The starting design is an antibody Fv modelled against an ArsR family transcriptional regulator from Pseudomonadota, with VH and VL both resting on its helices and adjoining loops.

Target: MDTEDTIAVLSAIAQPTRLAAFRLLARAEPRGISAGDLARRLDVPQNTLSSHLAVLAQAGLVRGERRSRSIIYRPDLSGVREAVLFLLADCCDGRPEICAPVRDTLSRLCQPDEEACCK

Starting design: VH: EVQLVQSGAEVKKPGSSVKVSCKASGGTSSNYEISWVRQAPGQGLEWMGGIIPIRGMPNYAQKFQGRVTITADESTSTAYMELSSLRSEDTAVYYCARDDLDEDDPGGYFESWGQGTLVTVSS VL: NFMLTQPHSVSESPGKTVTISCTRSSGSIESQYVYWYQQRPGSAPTTVIYRDDERPSGVPDRFSGSIDSSSNSASLTISGLKTEDEADYYCQSDDVYIDRAVFGGGTKLTVL

In silico complex, binder last:
Amino acid sequence: MDTEDTIAVLSAIAQPTRLAAFRLLARAEPRGISAGDLARRLDVPQNTLSSHLAVLAQAGLVRGERRSRSIIYRPDLSGVREAVLFLLADCCDGRPEICAPVRDTLSRLCQPDEEACCK
Amino acid sequence: EVQLVQSGAEVKKPGSSVKVSCKASGGTSSNYEISWVRQAPGQGLEWMGGIIPIRGMPNYAQKFQGRVTITADESTSTAYMELSSLRSEDTAVYYCARDDLDEDDPGGYFESWGQGTLVTVSS
Amino acid sequence: NFMLTQPHSVSESPGKTVTISCTRSSGSIESQYVYWYQQRPGSAPTTVIYRDDERPSGVPDRFSGSIDSSSNSASLTISGLKTEDEADYYCQSDDVYIDRAVFGGGTKLTVL
Repeated sequence: MDTEDTIAVLSAIAQPTRLAAFRLLARAEPRGISAGDLARRLDVPQNTLSSHLAVLAQAGLVRGERRSRSIIYRPDLSGVREAVLFLLADCCDGRPEICAPVRDTLSRLCQPDEEACCK
Repeated sequence: EVQLVQSGAEVKKPGSSVKVSCKASGGTSSNYEISWVRQAPGQGLEWMGGIIPIRGMPNYAQKFQGRVTITADESTSTAYMELSSLRSEDTAVYYCARDDLDEDDPGGYFESWGQGTLVTVSS
Repeated sequence: NFMLTQPHSVSESPGKTVTISCTRSSGSIESQYVYWYQQRPGSAPTTVIYRDDERPSGVPDRFSGSIDSSSNSASLTISGLKTEDEADYYCQSDDVYIDRAVFGGGTKLTVL
């Protein structure tokens, strides 16, 4: 992940509706949430939500899956993880007491090969 | 048929800390949130924060940010709430409550409650 | 950020009907489910209505919930009041923007 990718991820989350959408999707894993239900829960018009979802999707933070006549959205947490790791890339050499606990915590939350998020 | 059993009543001095436990039993899902809700004498219910044990990240009400620490031990199915810098207005019954996140509308329903833990802060 | 406002107290005679309101201050009452809890003195809350208008197993038919979009409110209605219904009642919903539960202030129901 480079500087431009990191800015895109952070910019996509730096908005109240998009942040709330992302967190709501994270809580609903692995089931996902339809665009209609997201718009209802976020109390925004569907066209407004569609614009926000497009921004999140462009940044690689959400994915839509077609199920019958609905699109179900799920988060992609790897983009946020990579953006945080990019911000912290140079920190541990100078201030390991700050950065190492953050990296250790993040690596425990979603371990790809152990299904740790679904124990 | 989820049961939540909390630790016993405590009497604390101002400026100290209290740590209340909440042990869950009988559940079939690991995808749940444990929230902490307090009730001062004669007052209403006040949400303090919560944790999703399999995800490990607590969430705190702004009012308690910096004074409350919520943790969980998934191996013992136990959640903990620690409130620091206690004041007399922190005298309350502290409840834990469970929200099953496998429902259609996760994060909105407290299906099970602990029995409550009275914390009295007096000098 | 929104608040849920309930009347402080309501009273009614046995056998009558009471309605407890829960008004949302901003945003639509329809955006999140509303839940209702009963709390008897010295006890933990228990659910009497979930998802706006559904009753959990064991809750009598005389408890009902409703949503009124025009007044931006939820209501708990208890018909055929019994003395055992005397309790505090709380509505609750979720604020997804700050990821927190929001409780109404509570309503003390007195039966006569």

Every structure and binding outcome here comes from computation, and none from measurement. Numbering is sequential along each chain.

Acidic binder residues meet the target's arginines: VH Glu33 pairs with Arg27, VL Asp99 with Arg23 and Arg27, and VH Asp105 and VL Asp94 with Arg41. VL Tyr97 lies against target Pro16, Thr17, Ala20 and Leu42, and VH Met57 against target Leu109. This design is the first baseline, and any improvement replaces it.

## Trial 1: VL Gly27

What happens on mutating VL Gly27 to Met, in CDR-L1?

Result: Predicted affinity is about the same, and the baseline stays. Methionine rests against target Asp43, which glycine only grazes, and VL Glu30 gains a hydrogen bond to target Arg40. Lost contacts with target Arg41 may offset these gains.

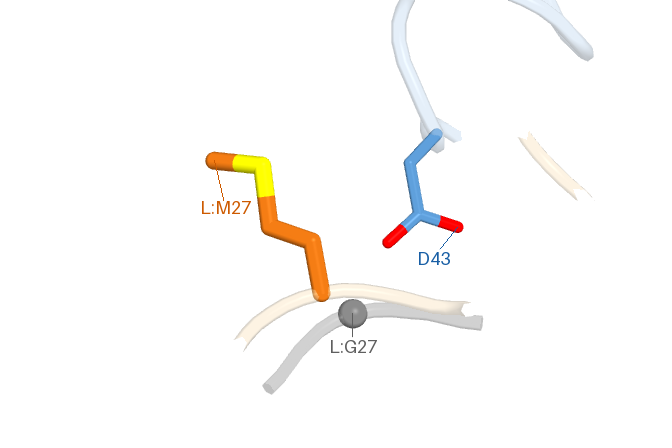
VL Gly27 to Met beside target Asp43, with the old residue gray, the new orange and the target blue. In every panel, a dashed line is a polar contact in that particular model; the description keeps to bonds found in a majority of the models.

## Trial 2: VH Glu33

How does VH Glu33 to Trp, in CDR-H1, fare?

Result: The predicted effect is negative. Glutamate forms a salt bridge with target Arg27, which a neutral ring cannot replace. The variant has no reliable pose, so this explanation is an inference.

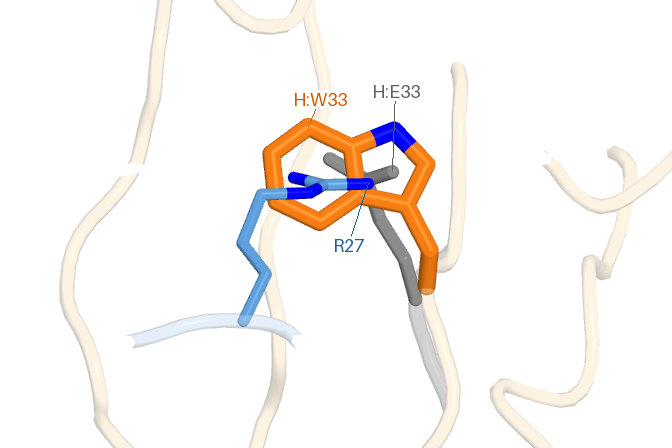
VH Glu33 to Trp, overlaid on the baseline pose near target Arg27.

## Trial 3: Aromatics in CDR-H3 and CDR-L1

What about VH Asp105 to Tyr, VH Pro106 to Tyr and VL Ser31 to Trp together?

Result: Predicted affinity decreases sharply. The original residues contact target Arg41, Ala28, Arg40 and Asp43, while the variant cannot be placed confidently. Crowding or a lost salt bridge is plausible, but no mutation can be blamed individually.

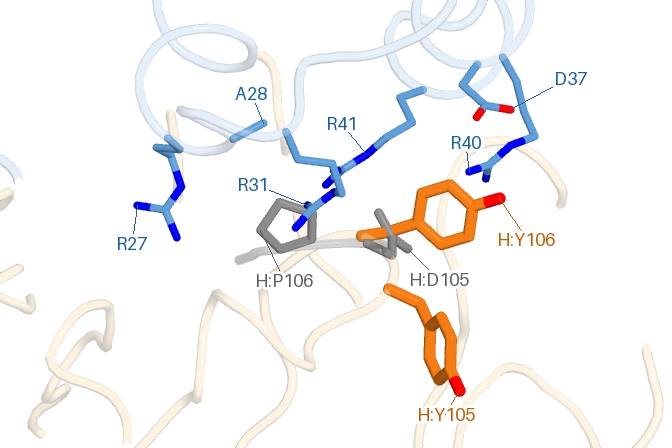
VH Asp105 to Tyr and Pro106 to Tyr, overlaid on the baseline pose near target Arg27, Ala28 and Arg41.

## Trial 4: VH Glu33 again

What does VH Glu33 to Asp do?

Result: It is predicted to destabilize the complex. Aspartate keeps the charge but is a carbon shorter, and its placement is uncertain. Taken with tryptophan, this suggests that pairing with target Arg27 needs both charge and reach.

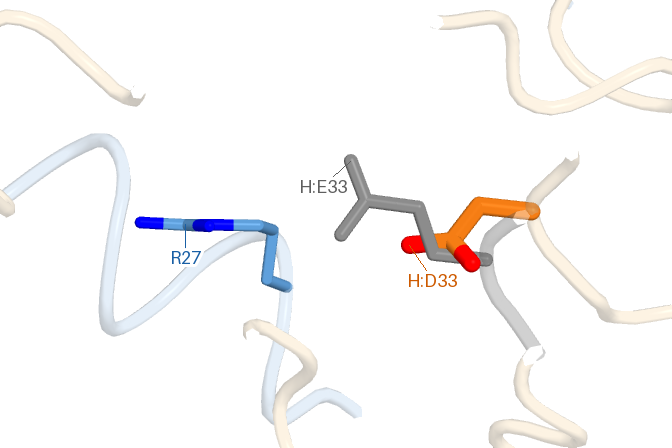
VH Glu33 to Asp near target Arg27.

## Trial 5: VH Gly108

What follows from VH Gly108 to Tyr, in CDR-H3?

Result: Predicted affinity increases, making this the baseline. Glycine has no steady contact, whereas tyrosine lies against target Arg27, and the backbones of VH Pro106 and Gly107 now hydrogen-bond to that arginine. These gains apparently outweigh losses at target Arg41, including its salt bridge with VL Asp94.

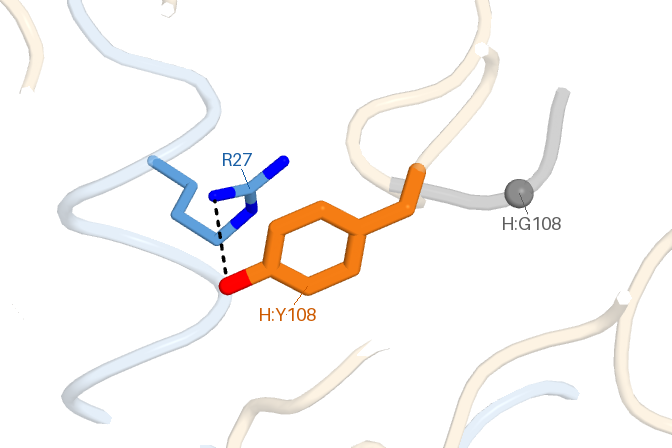
VH Gly108 to Tyr beside target Arg27.

## Trial 6: VL Gln32

How does the complex respond to VL Gln32 to Asn, in CDR-L1?

Result: The predicted effect is strongly negative. Glutamine hydrogen-bonds to target Arg41, including its backbone. The shorter amide may reach less well in this setting, though no dependable pose shows that.

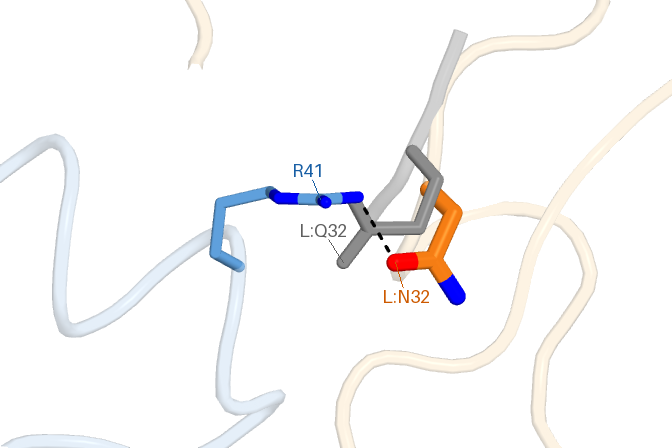
VL Gln32 to Asn near target Arg41.

## Trial 7: VH Asn31

And VH Asn31 to Gly, in CDR-H1?

Result: Predicted affinity decreases greatly, and the pose becomes uncertain. Asparagine only brushes target Glu29 in this baseline, so its contacts do not explain the loss. Glycine may loosen the loop.

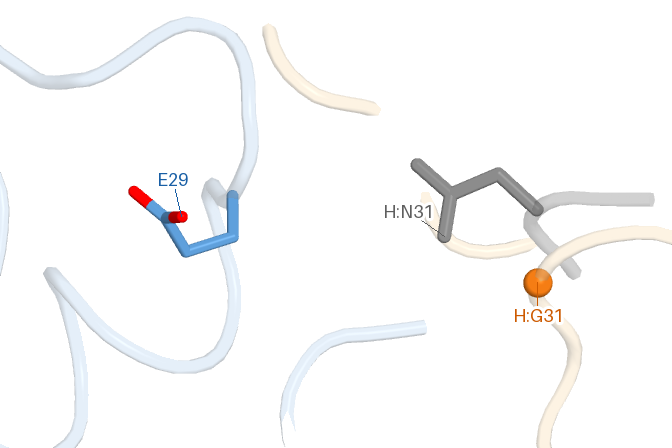
VH Asn31 to Gly near target Glu29.

## Trial 8: Mutations across the loops

What comes of combining VH Gly107 to Gln, VL Ser28 to Lys and VL Val96 to Ile?

Result: The set is predicted to destabilize the complex severely. In the baseline, the glycine and serine backbones bond to target Arg27 and Asp43 respectively, while valine makes only glancing contacts. The new contacts are unresolved, and the mutations' effects cannot be separated.

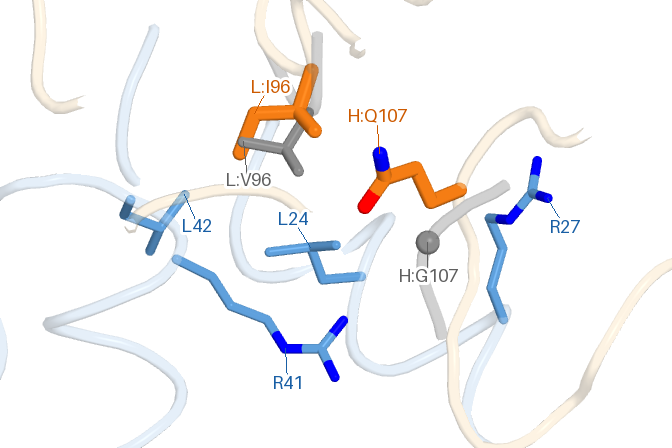
VL Val96 to Ile and VH Gly107 to Gln among target Leu24, Arg27, Arg41 and Leu42.

## Trial 9: VH Arg55

What is the effect of VH Arg55 to Trp, in CDR-H2?

Result: Predicted affinity decreases steeply. Arginine donates hydrogen bonds to the backbone of target Ala26 and Glu29. Tryptophan, whose position remains unclear, probably lacks the reach and donor geometry to reproduce them.

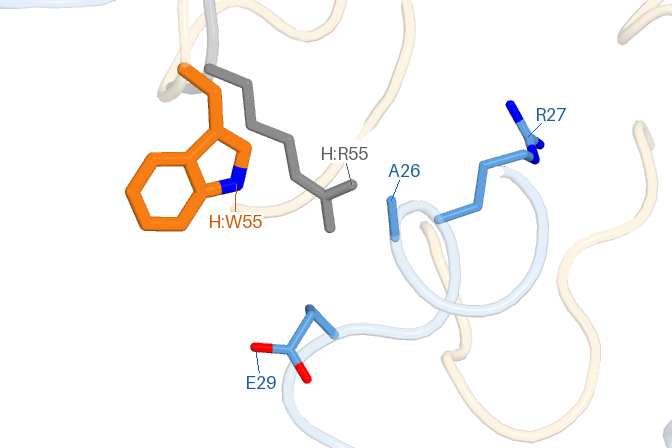
VH Arg55 to Trp, overlaid on the baseline pose near target Ala26, Arg27 and Glu29.

## Trial 10: VH Leu101

Does VH Leu101 to Ile, in CDR-H3, make a difference?

Result: The predicted effect is large and negative, with no trustworthy pose. Leucine bonds to target Arg31 through its backbone. Isoleucine branches closer to the backbone and may distort that stretch of loop.

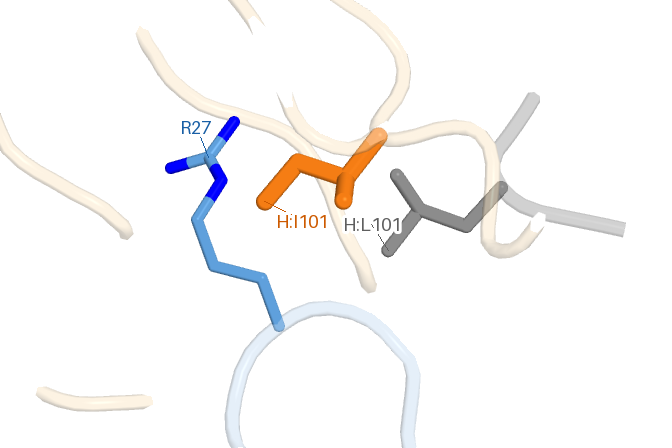
VH Leu101 to Ile near target Arg27.

## Trial 11: VL Val96

Where does VL Val96 to Asn, in CDR-L3, lead?

Result: It is predicted to destabilize the complex greatly. Valine lightly touches target Ala20, Leu24, Arg41 and Leu42. A polar amide may suit this mostly nonpolar patch poorly, although its placement is unsettled.

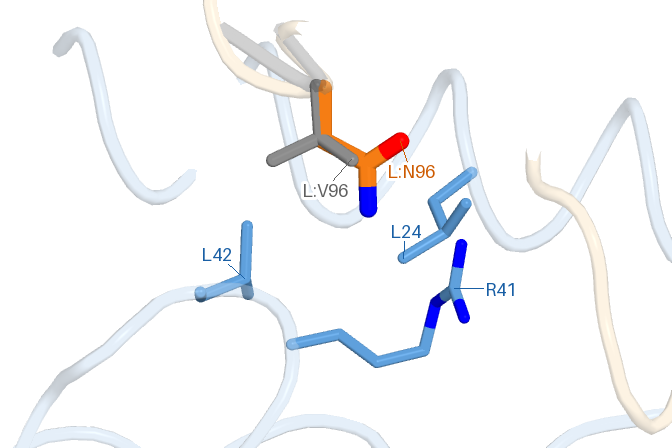
VL Val96 to Asn, overlaid on the baseline pose near target Leu24, Arg41 and Leu42.

## Trial 12: VH Tyr108

What happens with VH Tyr108 to Val?

Result: The predicted effect is roughly neutral, so tyrosine stays. Valine scarcely reaches target Arg27, and VL Tyr97 loses its contact with target Thr17. The earlier gain may therefore owe more to replacing a flexible glycine than to the ring itself.

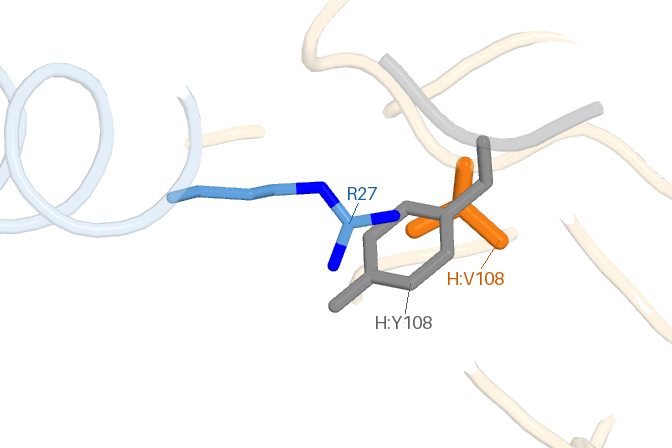
VH Tyr108 to Val beside target Arg27.

## Trial 13: VH Arg55 again

How about VH Arg55 to Phe?

Result: Predicted affinity decreases sharply, and no clear pose emerges. The phenyl ring cannot donate arginine's hydrogen bonds to target Ala26 and Glu29. Both aromatic replacements suggest that those bonds matter.

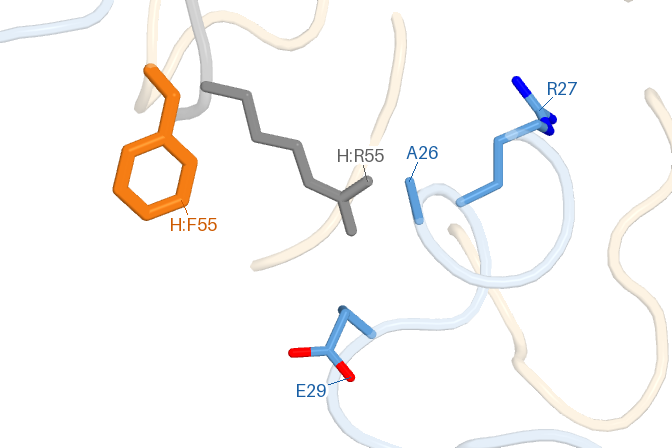
VH Arg55 to Phe, overlaid on the baseline pose near target Ala26, Arg27 and Glu29.

## Trial 14: VH Asp105

What does VH Asp105 to Thr bring?

Result: The predicted effect is strongly negative. Aspartate forms a salt bridge with target Arg41. Losing the charge is the likely cause, though threonine's own contacts cannot be established.

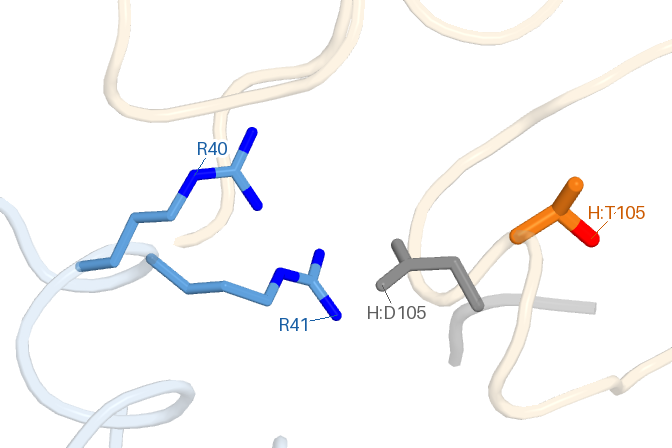
VH Asp105 to Thr near target Arg40 and Arg41.

## Trial 15: VL Asp99

What about VL Asp99 to Asn, in CDR-L3?

Result: The mutation is predicted to stabilize the complex and joins the baseline. Asparagine gives up the salt bridge with target Arg23 but still leans against it. Elsewhere, VH Asn31 and Asp102 regain hydrogen bonds to target Glu29 and Arg31 respectively, which may explain the gain.

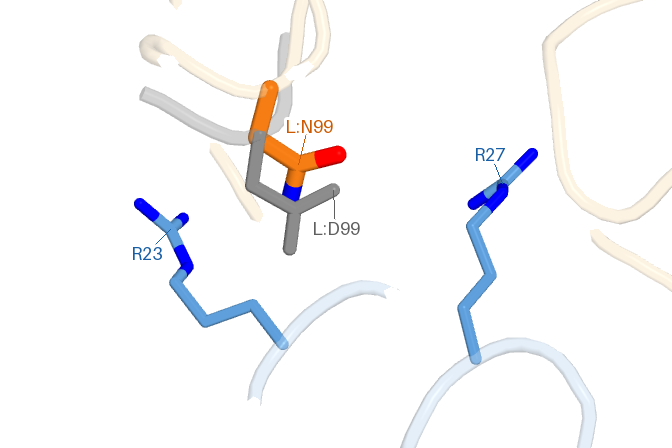
VL Asp99 to Asn near target Arg23 and Arg27.

## Trial 16: VL Gly27 again

How does VL Gly27 to Arg fare?

Result: Predicted affinity increases, and the mutation is kept. Where glycine hardly meets target Asp43, arginine rests against it and hydrogen-bonds to its backbone, although the VH bonds just regained are lost. Methionine also made contact here, on an earlier baseline, without benefit, so hydrogen bonding or positive charge probably matters.

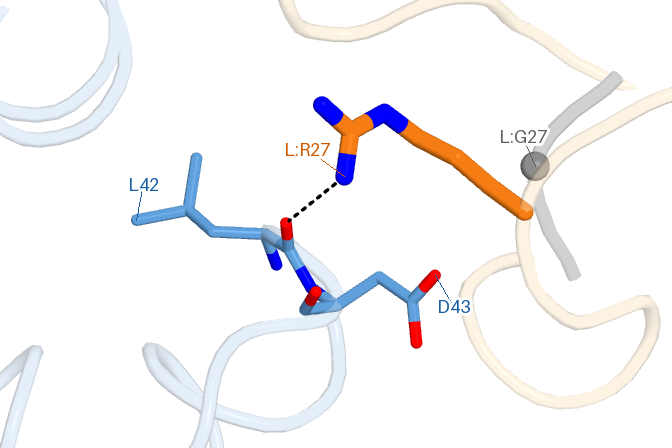
VL Gly27 to Arg beside target Leu42 and Asp43.

## Trial 17: Mutations in both chains

What follows from VH Asp99 to Asn, VL Gln32 to Asn and VL Ile98 to Leu together?

Result: The predicted effect is positive, and all are kept. VH position 99, in CDR-H3, loses a salt bridge with target Arg27, while VH Arg55 gains a bond to that residue's backbone. VL Asn32 preserves the bond to the backbone of target Arg41, and VL position 98 has no steady contact either way.

No single mutation can take the credit. VL Gln32 to Asn was strongly unfavorable alone on an earlier baseline, so its effect seems to depend on context.

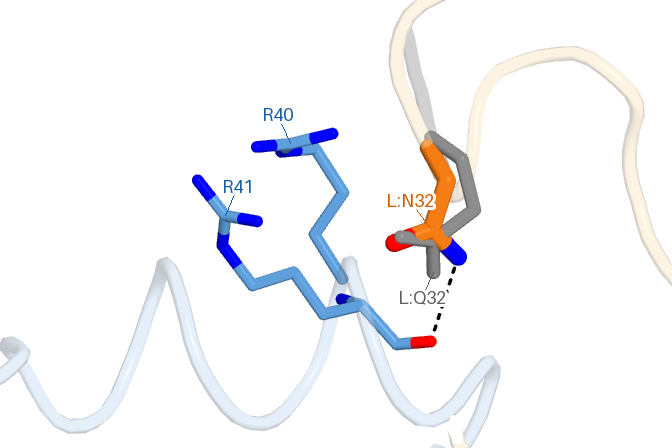
VL Gln32 to Asn near target Arg40 and Arg41.

## What the target wants

The best design carries VH Asp99 to Asn and Gly108 to Tyr, with VL Gly27 to Arg, Gln32 to Asn, Ile98 to Leu and Asp99 to Asn. Its predicted affinity is far above the start's, and its interface is modelled with moderate confidence.

Final design: VH: EVQLVQSGAEVKKPGSSVKVSCKASGGTSSNYEISWVRQAPGQGLEWMGGIIPIRGMPNYAQKFQGRVTITADESTSTAYMELSSLRSEDTAVYYCARNDLDEDDPGYYFESWGQGTLVTVSS VL: NFMLTQPHSVSESPGKTVTISCTRSSRSIESNYVYWYQQRPGSAPTTVIYRDDERPSGVPDRFSGSIDSSSNSASLTISGLKTEDEADYYCQSDDVYLNRAVFGGGTKLTVL

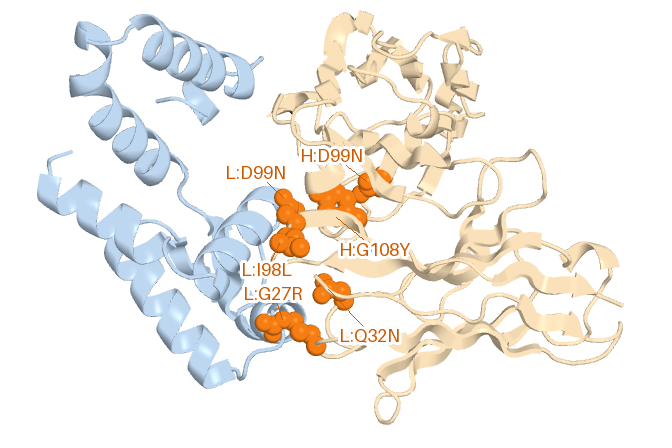
The final complex, with the target pale blue, the binder pale orange and the mutated side chains as orange spheres.

The predictions favor acids at particular places: VH Glu33, at full length, facing target Arg27, and VH Asp105 facing target Arg41. Neutral asparagine serves at position 99 of both chains. They also favor hydrogen-bond donors for the target's backbone, namely VH Arg55, an amide at VL position 32, and VL Arg27, which also ends up in a salt bridge with target Asp43.

Nonpolar contact comes from VL Val96 and Tyr97 around target Leu42, though the tyrosine is never varied, and VH position 108 does better with tyrosine or valine than with glycine. The predictions disfavor aromatic rings in place of VH Glu33 or Arg55, glycine at VH position 31, isoleucine at VH position 101 and a polar amide at VL position 96.